Mutating a minibinder against a phage virion protein

The target was a virion structural protein from an unclassified Caudoviricetes phage, or possibly one domain of it.

Target sequence: MTYRVTVRASERIEASALKGRTSYLCAEKDEPLTLLGQIPGTDQFVVSVQDRARPLVFKAREHELKF

Starting minibinder: SDEELVRQILRVARRILELLRQGNPDEAEIDRLLDELKRLLRRRYPNKPPVVAIRDPNGNYVVINDDEDGDVLTVQEFPSSDINEPAFLEATRQ

All structures and outcomes here were computed with a structural model, and although plausible, none was checked by experiment.

The 94-residue binder lay across several target strands and loops. Its first two helices met target L18, K19 and R21, with salt bridges from binder E27 and D35. Its strands and neighboring loops ran along target R54 to V57 and touched L18, Y24 and V46. A later loop made backbone hydrogen bonds with target L36 and Q38. Each step mutated the best binder so far, called the parent, and was compared with it.

Step 1. P25E and N84Q changed two loops. P25 had no steady target contact, while N84 bonded backbone to backbone with target L36. The pair was expected to reduce affinity and was dropped. Q84 kept the bond and added packing on L36, and E25 stayed clear, so the contacts did not explain the loss.

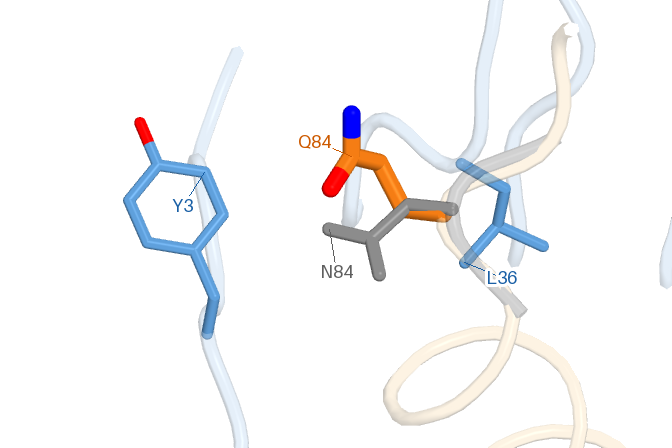
N84Q near target Y3 and L36, with the old side chain gray, the new one orange and target residues blue. Each close-up shows one of several predicted models, with close polar atoms joined by dashes; the text follows the consensus of the predictions, so the two can differ.

Step 2. E68R altered a loop residue resting on target R54, and F88R a helix 3 residue resting on target L36. A large reduction in affinity was expected, and the parent stayed. The model could no longer place the binder reliably. Putting a charge where an aromatic ring had covered a leucine may have contributed, but the mutations were not separated.

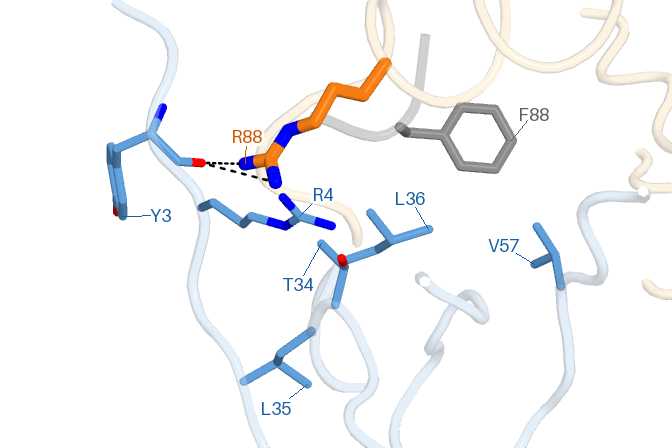
F88R with target Y3, R4, T34, L35, L36 and V57.

Step 3. F78S replaced the strand 3 phenylalanine that lay against target V46. This mutation was expected to reduce affinity sharply and was discarded. The binding position became uncertain, probably because a small, polar serine could not fill the hydrophobic space the ring had occupied.

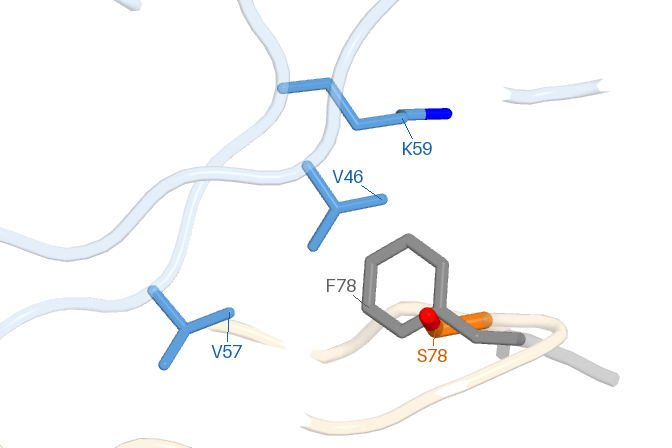
F78S, laid onto the parent's pose, with target V46, V57 and K59.

Step 4. N84G removed the side chain from the loop residue bonded to the backbone of target L36. Expected affinity fell greatly, so the parent was retained. The bond survived and binder L73 reached target A17, but binder E27 lost its salt bridge to target R21. Glycine may have made the loop too flexible.

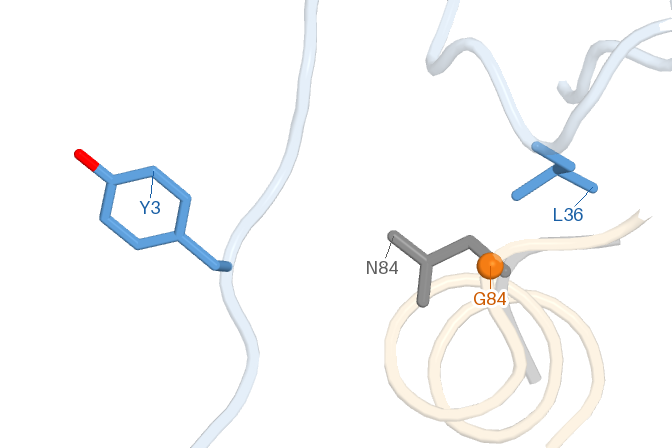
N84G beside target Y3 and L36.

Step 5. N58D placed a negative charge at a loop position with no lasting target contact. It was expected to enhance affinity, and the variant became the parent. D58 also stayed clear of the target, leaving the gain unexplained by contacts.

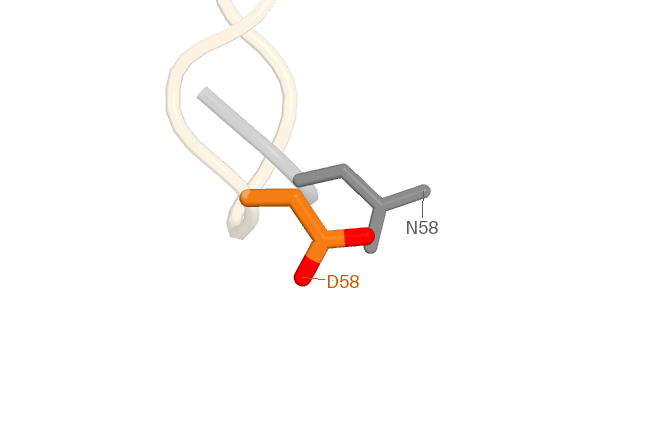
N58D, with no target residue close enough to be drawn.

Step 6. P50Q changed a loop proline nestled against target R54 and P55, and V75T a strand 3 valine against target L18. Together they were expected to reduce affinity and were set aside. Q50 only grazed R54, and T75 hardly reached L18. Each exchanged a nonpolar side chain for a more polar one, so poorer packing at either site was a plausible cause.

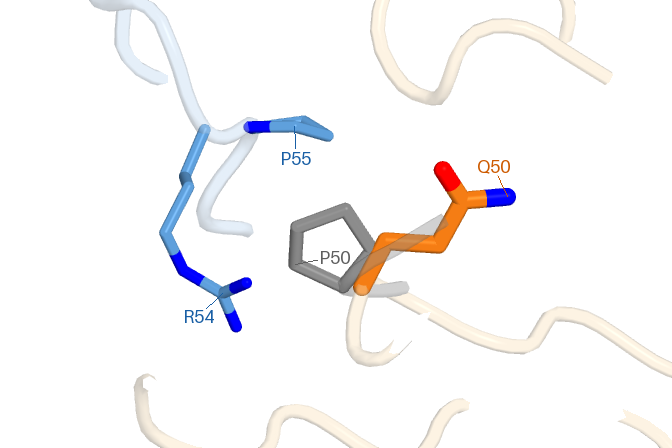
P50Q next to target R54 and P55.

Step 7. D71S altered a loop aspartate that brushed target K19. Reduced affinity was expected, and the mutation was not kept. S71 made no steady contact, though binder P86 now met target T2. Losing a negative charge near the lysine may have cost some attraction.

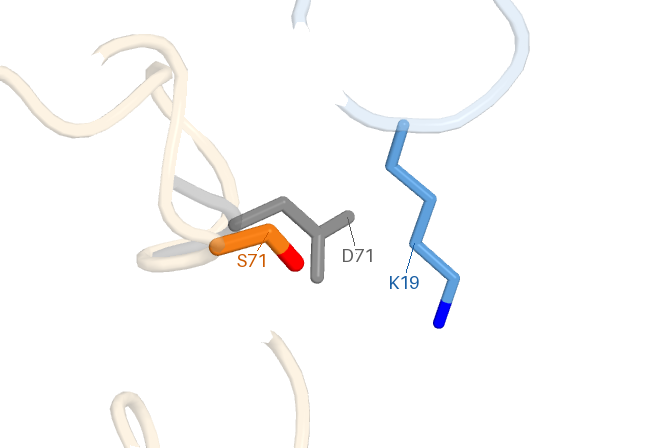
D71S near target K19.

Step 8. V51A shortened a strand 1 residue touching target P55, while V72P changed a loop residue that grazed target K19. The combination was expected to reduce affinity substantially and was rejected. Neither new residue held a contact. Binder D35 also lost its salt bridge to target K19, P50 its packing on target R54, and D82 its backbone bond to target Q38. Lost bulk or proline's backbone constraint could have shifted the fit.

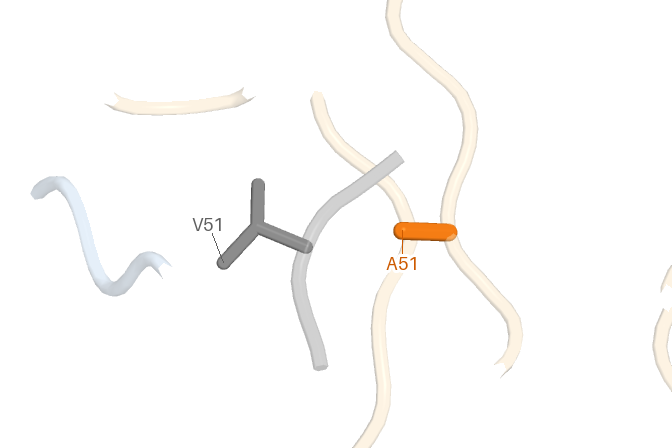
V51A, with the old binder laid onto the new pose and no target residue close enough to be drawn.

Step 9. F78Y added a hydroxyl to the ring on target V46. D82N neutralized a loop residue that bonded to the backbone of target Q38 and leaned on P40. Affinity was expected to drop steeply, so neither was kept. Y78 touched target V46 and K59, and binder V63 gained packing on target V57. However, N82 retained only the P40 contact, binder Q76 lost its bond to target V57, and binder I83 left target L36. The lost hydrogen bonds probably outweighed the added packing.

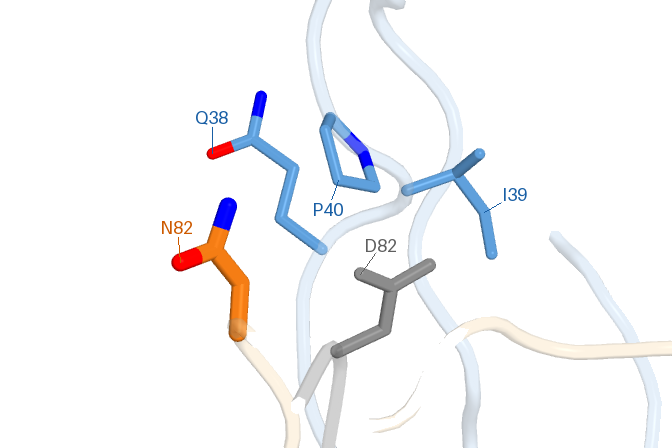
D82N with target Q38, I39 and P40.

Step 10. V6T changed a helix 1 residue with no steady target contact. D66R reversed the charge of a strand 2 residue that held target R54 by a backbone hydrogen bond and a salt bridge. The pair was expected to enhance affinity and was carried forward. T6 stayed clear, and R66 kept the hydrogen bond without the bridge. Binder V51, V63 and F78 gained packing on target L56, V57 and K59 respectively, while binder I83 and F88 loosened their hold. A small repositioning may have helped, though neither mutation could be credited alone.

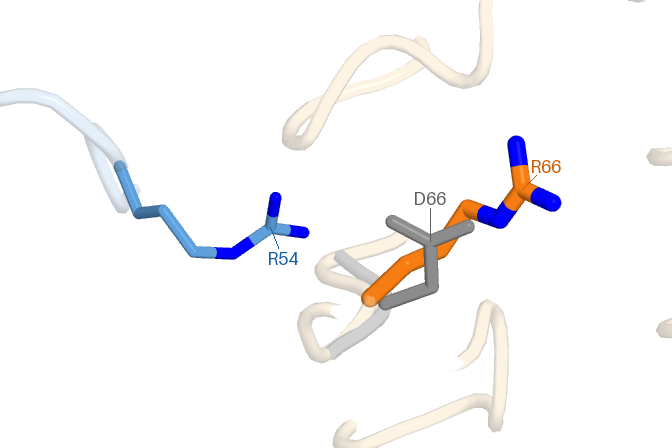
D66R beside target R54.

Step 11. I83V trimmed a loop residue that now only skimmed target L36 and G37. Affinity was expected to remain about the same, and the parent stood. V83 rested on target V46, while binder D82 shifted from target P40 to I39. Either branched hydrophobic side chain apparently suited this spot.

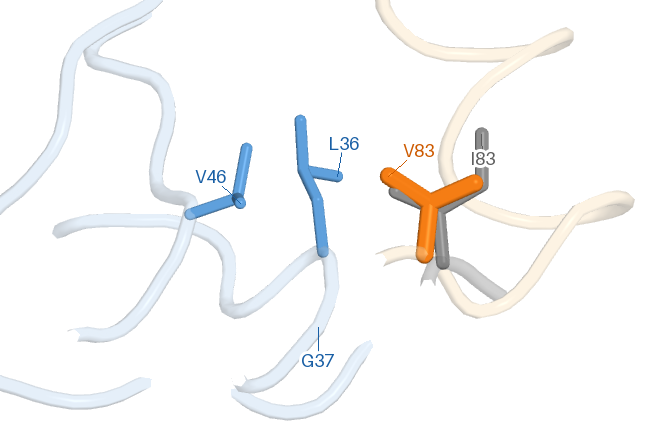
I83V among target L36, G37 and V46.

Step 12. R14E reversed a helix 1 charge with no steady target contact, and I83V again shortened the residue skimming target L36 and G37. No appreciable change in affinity was expected, so neither was adopted. V83 again met target V46, and binder D82 left target P40. E14 stayed off the interface, which probably made its charge unimportant.

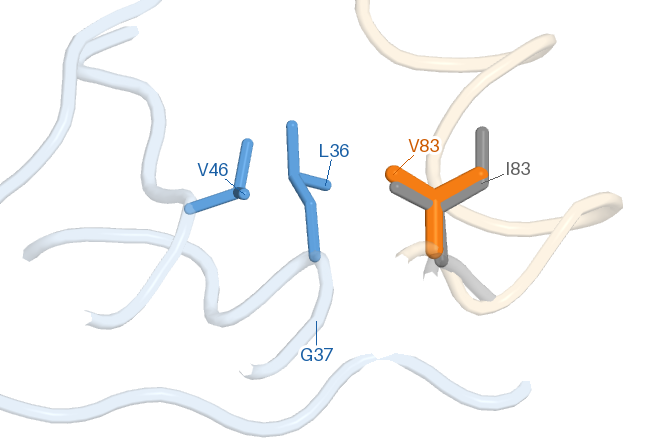
I83V, made alongside R14E, with target L36, G37 and V46.

Step 13. K48G changed a loop residue without a lasting target contact, and T74N a strand 3 residue lying on target Y24. Expected affinity was essentially unchanged, and the parent remained. G48 stayed clear, and N74 lightly touched target L18, Y24 and V57. Binder I83 regained target L36 and V46 as F78 left target K59, perhaps an even trade.

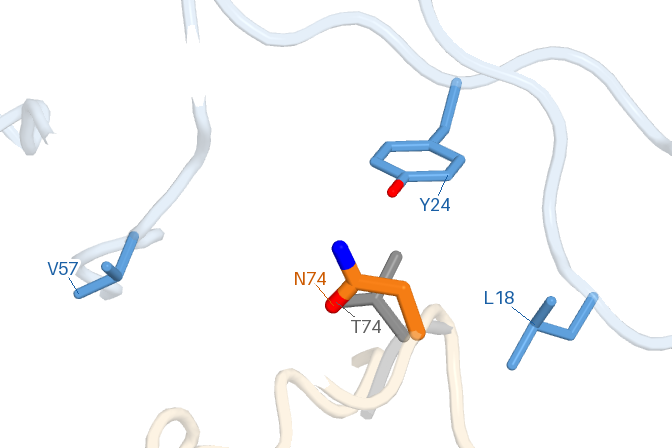
T74N near target L18, Y24 and V57.

Step 14. T74N, at the residue on target Y24, was now paired with V75I, which enlarged its neighbor on target L18. Enhanced affinity was expected, and this became the parent. N74 again made only light contacts, while I75 packed against L18. Binder I83 settled on target L36 and V46, and F88 on L36, as the contacts gained in step 10 receded. Isoleucine may have covered the leucine better. Step 13 hinted that V75I was responsible, but it was never tested alone.

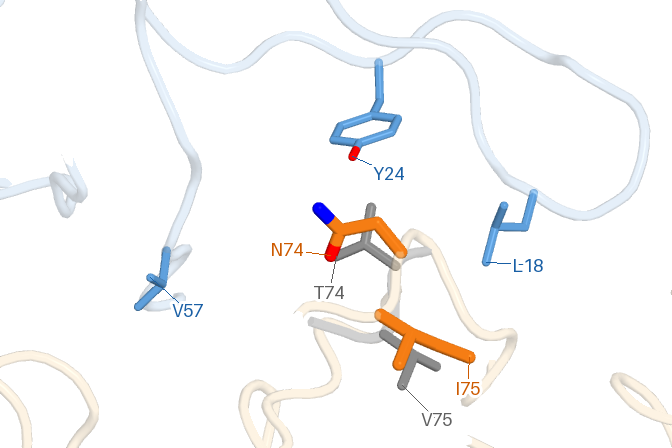
T74N and V75I with target L18, Y24 and V57.

Step 15. L73G stripped the side chain from a strand 3 residue that lay on target Y24 and bonded to the backbone of L18. It was expected to reduce affinity and was abandoned. The bond persisted, and binder V72 added one to target K19, but the Y24 packing vanished. Backbone bonding apparently could not replace the leucine's hydrophobic contact.

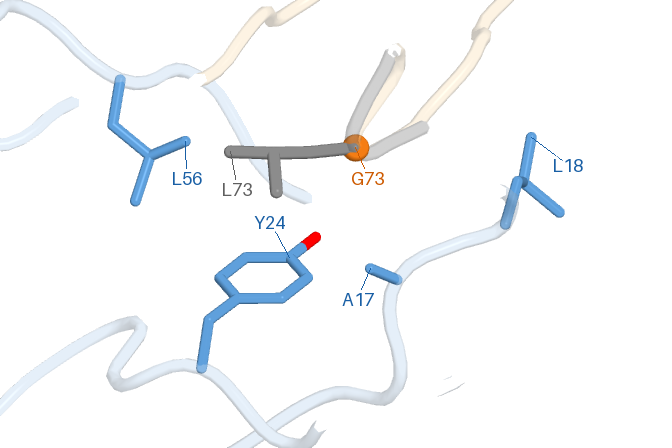
L73G with target A17, L18, Y24 and L56.

Step 16. E68D shortened the loop residue on target R54, and F88Y added a hydroxyl to the ring now touching target L36 and V57. Much lower affinity was expected, so the parent stayed. D68 gained a salt bridge to R54, and binder V51 and V63 regained target L56 and V57. Yet Y88 kept only L36, and binder R93 lost its backbone bonds to target R52 and A53 and its packing on P55. The hydroxyl may have fitted poorly, although E68D could also have contributed.

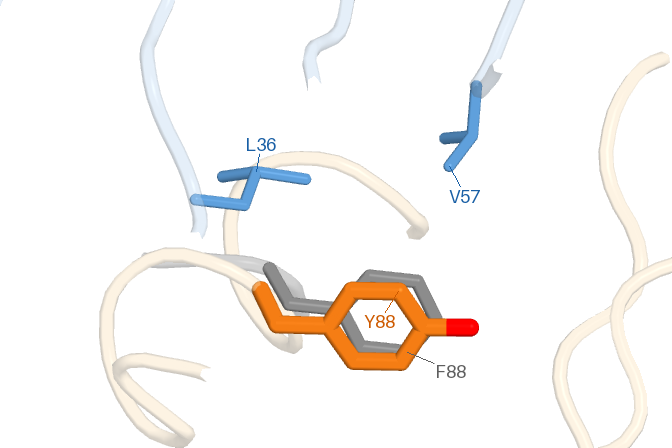
F88Y beside target L36 and V57.

Step 17. E68R put a positive charge at the residue on target R54, and F88Q replaced the ring on target L36 and V57. This pair was expected to reduce affinity and was not retained. R68 still packed on R54, while Q88 moved to target R4 and T34 and bonded to the backbone of Q50. The contacts gained in step 10 returned, but binder I83 left target L36 and R93 lost its bonds to target R52 and A53. Uncovering the hydrophobic patch was a likely cause, though position 68 changed too.

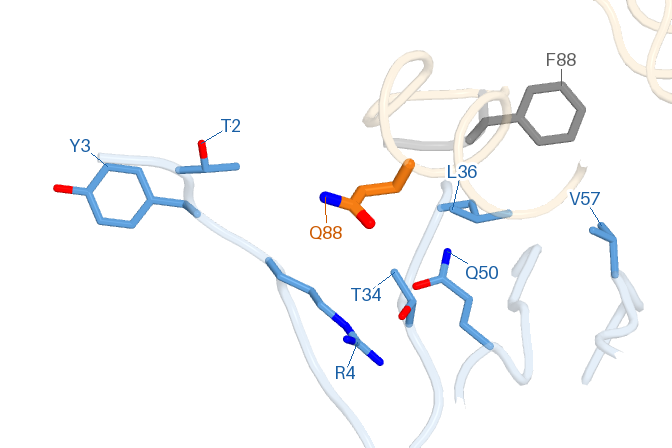
F88Q with target T2, Y3, R4, T34, L36, Q50 and V57.

The best design came from step 14 and carried V6T, N58D, D66R, T74N and V75I. It was expected to enhance affinity greatly over the starting binder, and its interface was modelled with confidence.

Final minibinder: SDEELTRQILRVARRILELLRQGNPDEAEIDRLLDELKRLLRRRYPNKPPVVAIRDPDGNYVVINRDEDGDVLNIQEFPSSDINEPAFLEATRQ

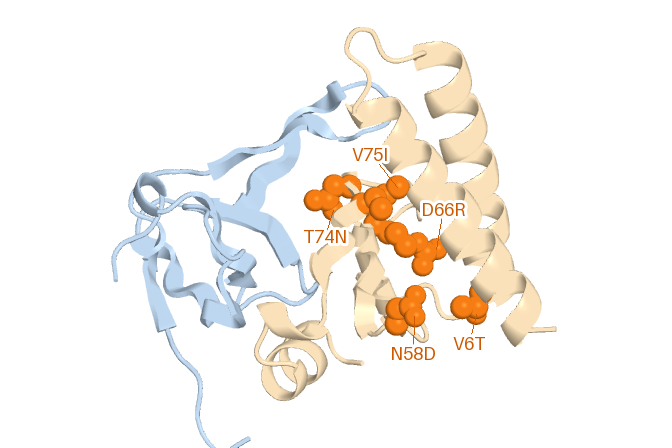
The final complex, with the target pale blue, the binder pale orange and side chains that differ from the start as orange spheres.

The predictions favored hydrophobic cover for this target: binder F78 on target V46, L73 on Y24, I75 on L18, and isoleucine or valine at 83 near L36 and V46. They also favored keeping binder F88 on target L36 and V57, and P50 and V51 on target P55, although these were only mutated in pairs. Hydrogen bonds to the target backbone from binder positions 65 to 67, 73, 76, 82, 84 and 93 framed this packing. Acidic binder residues suited target K19 and R21, whereas a salt bridge to target R54 appeared dispensable. The predictions argued against glycine at binder positions 73 and 84, serine at 71 and 78, and, more tentatively, polar replacements for the nonpolar side chains that carried the interface.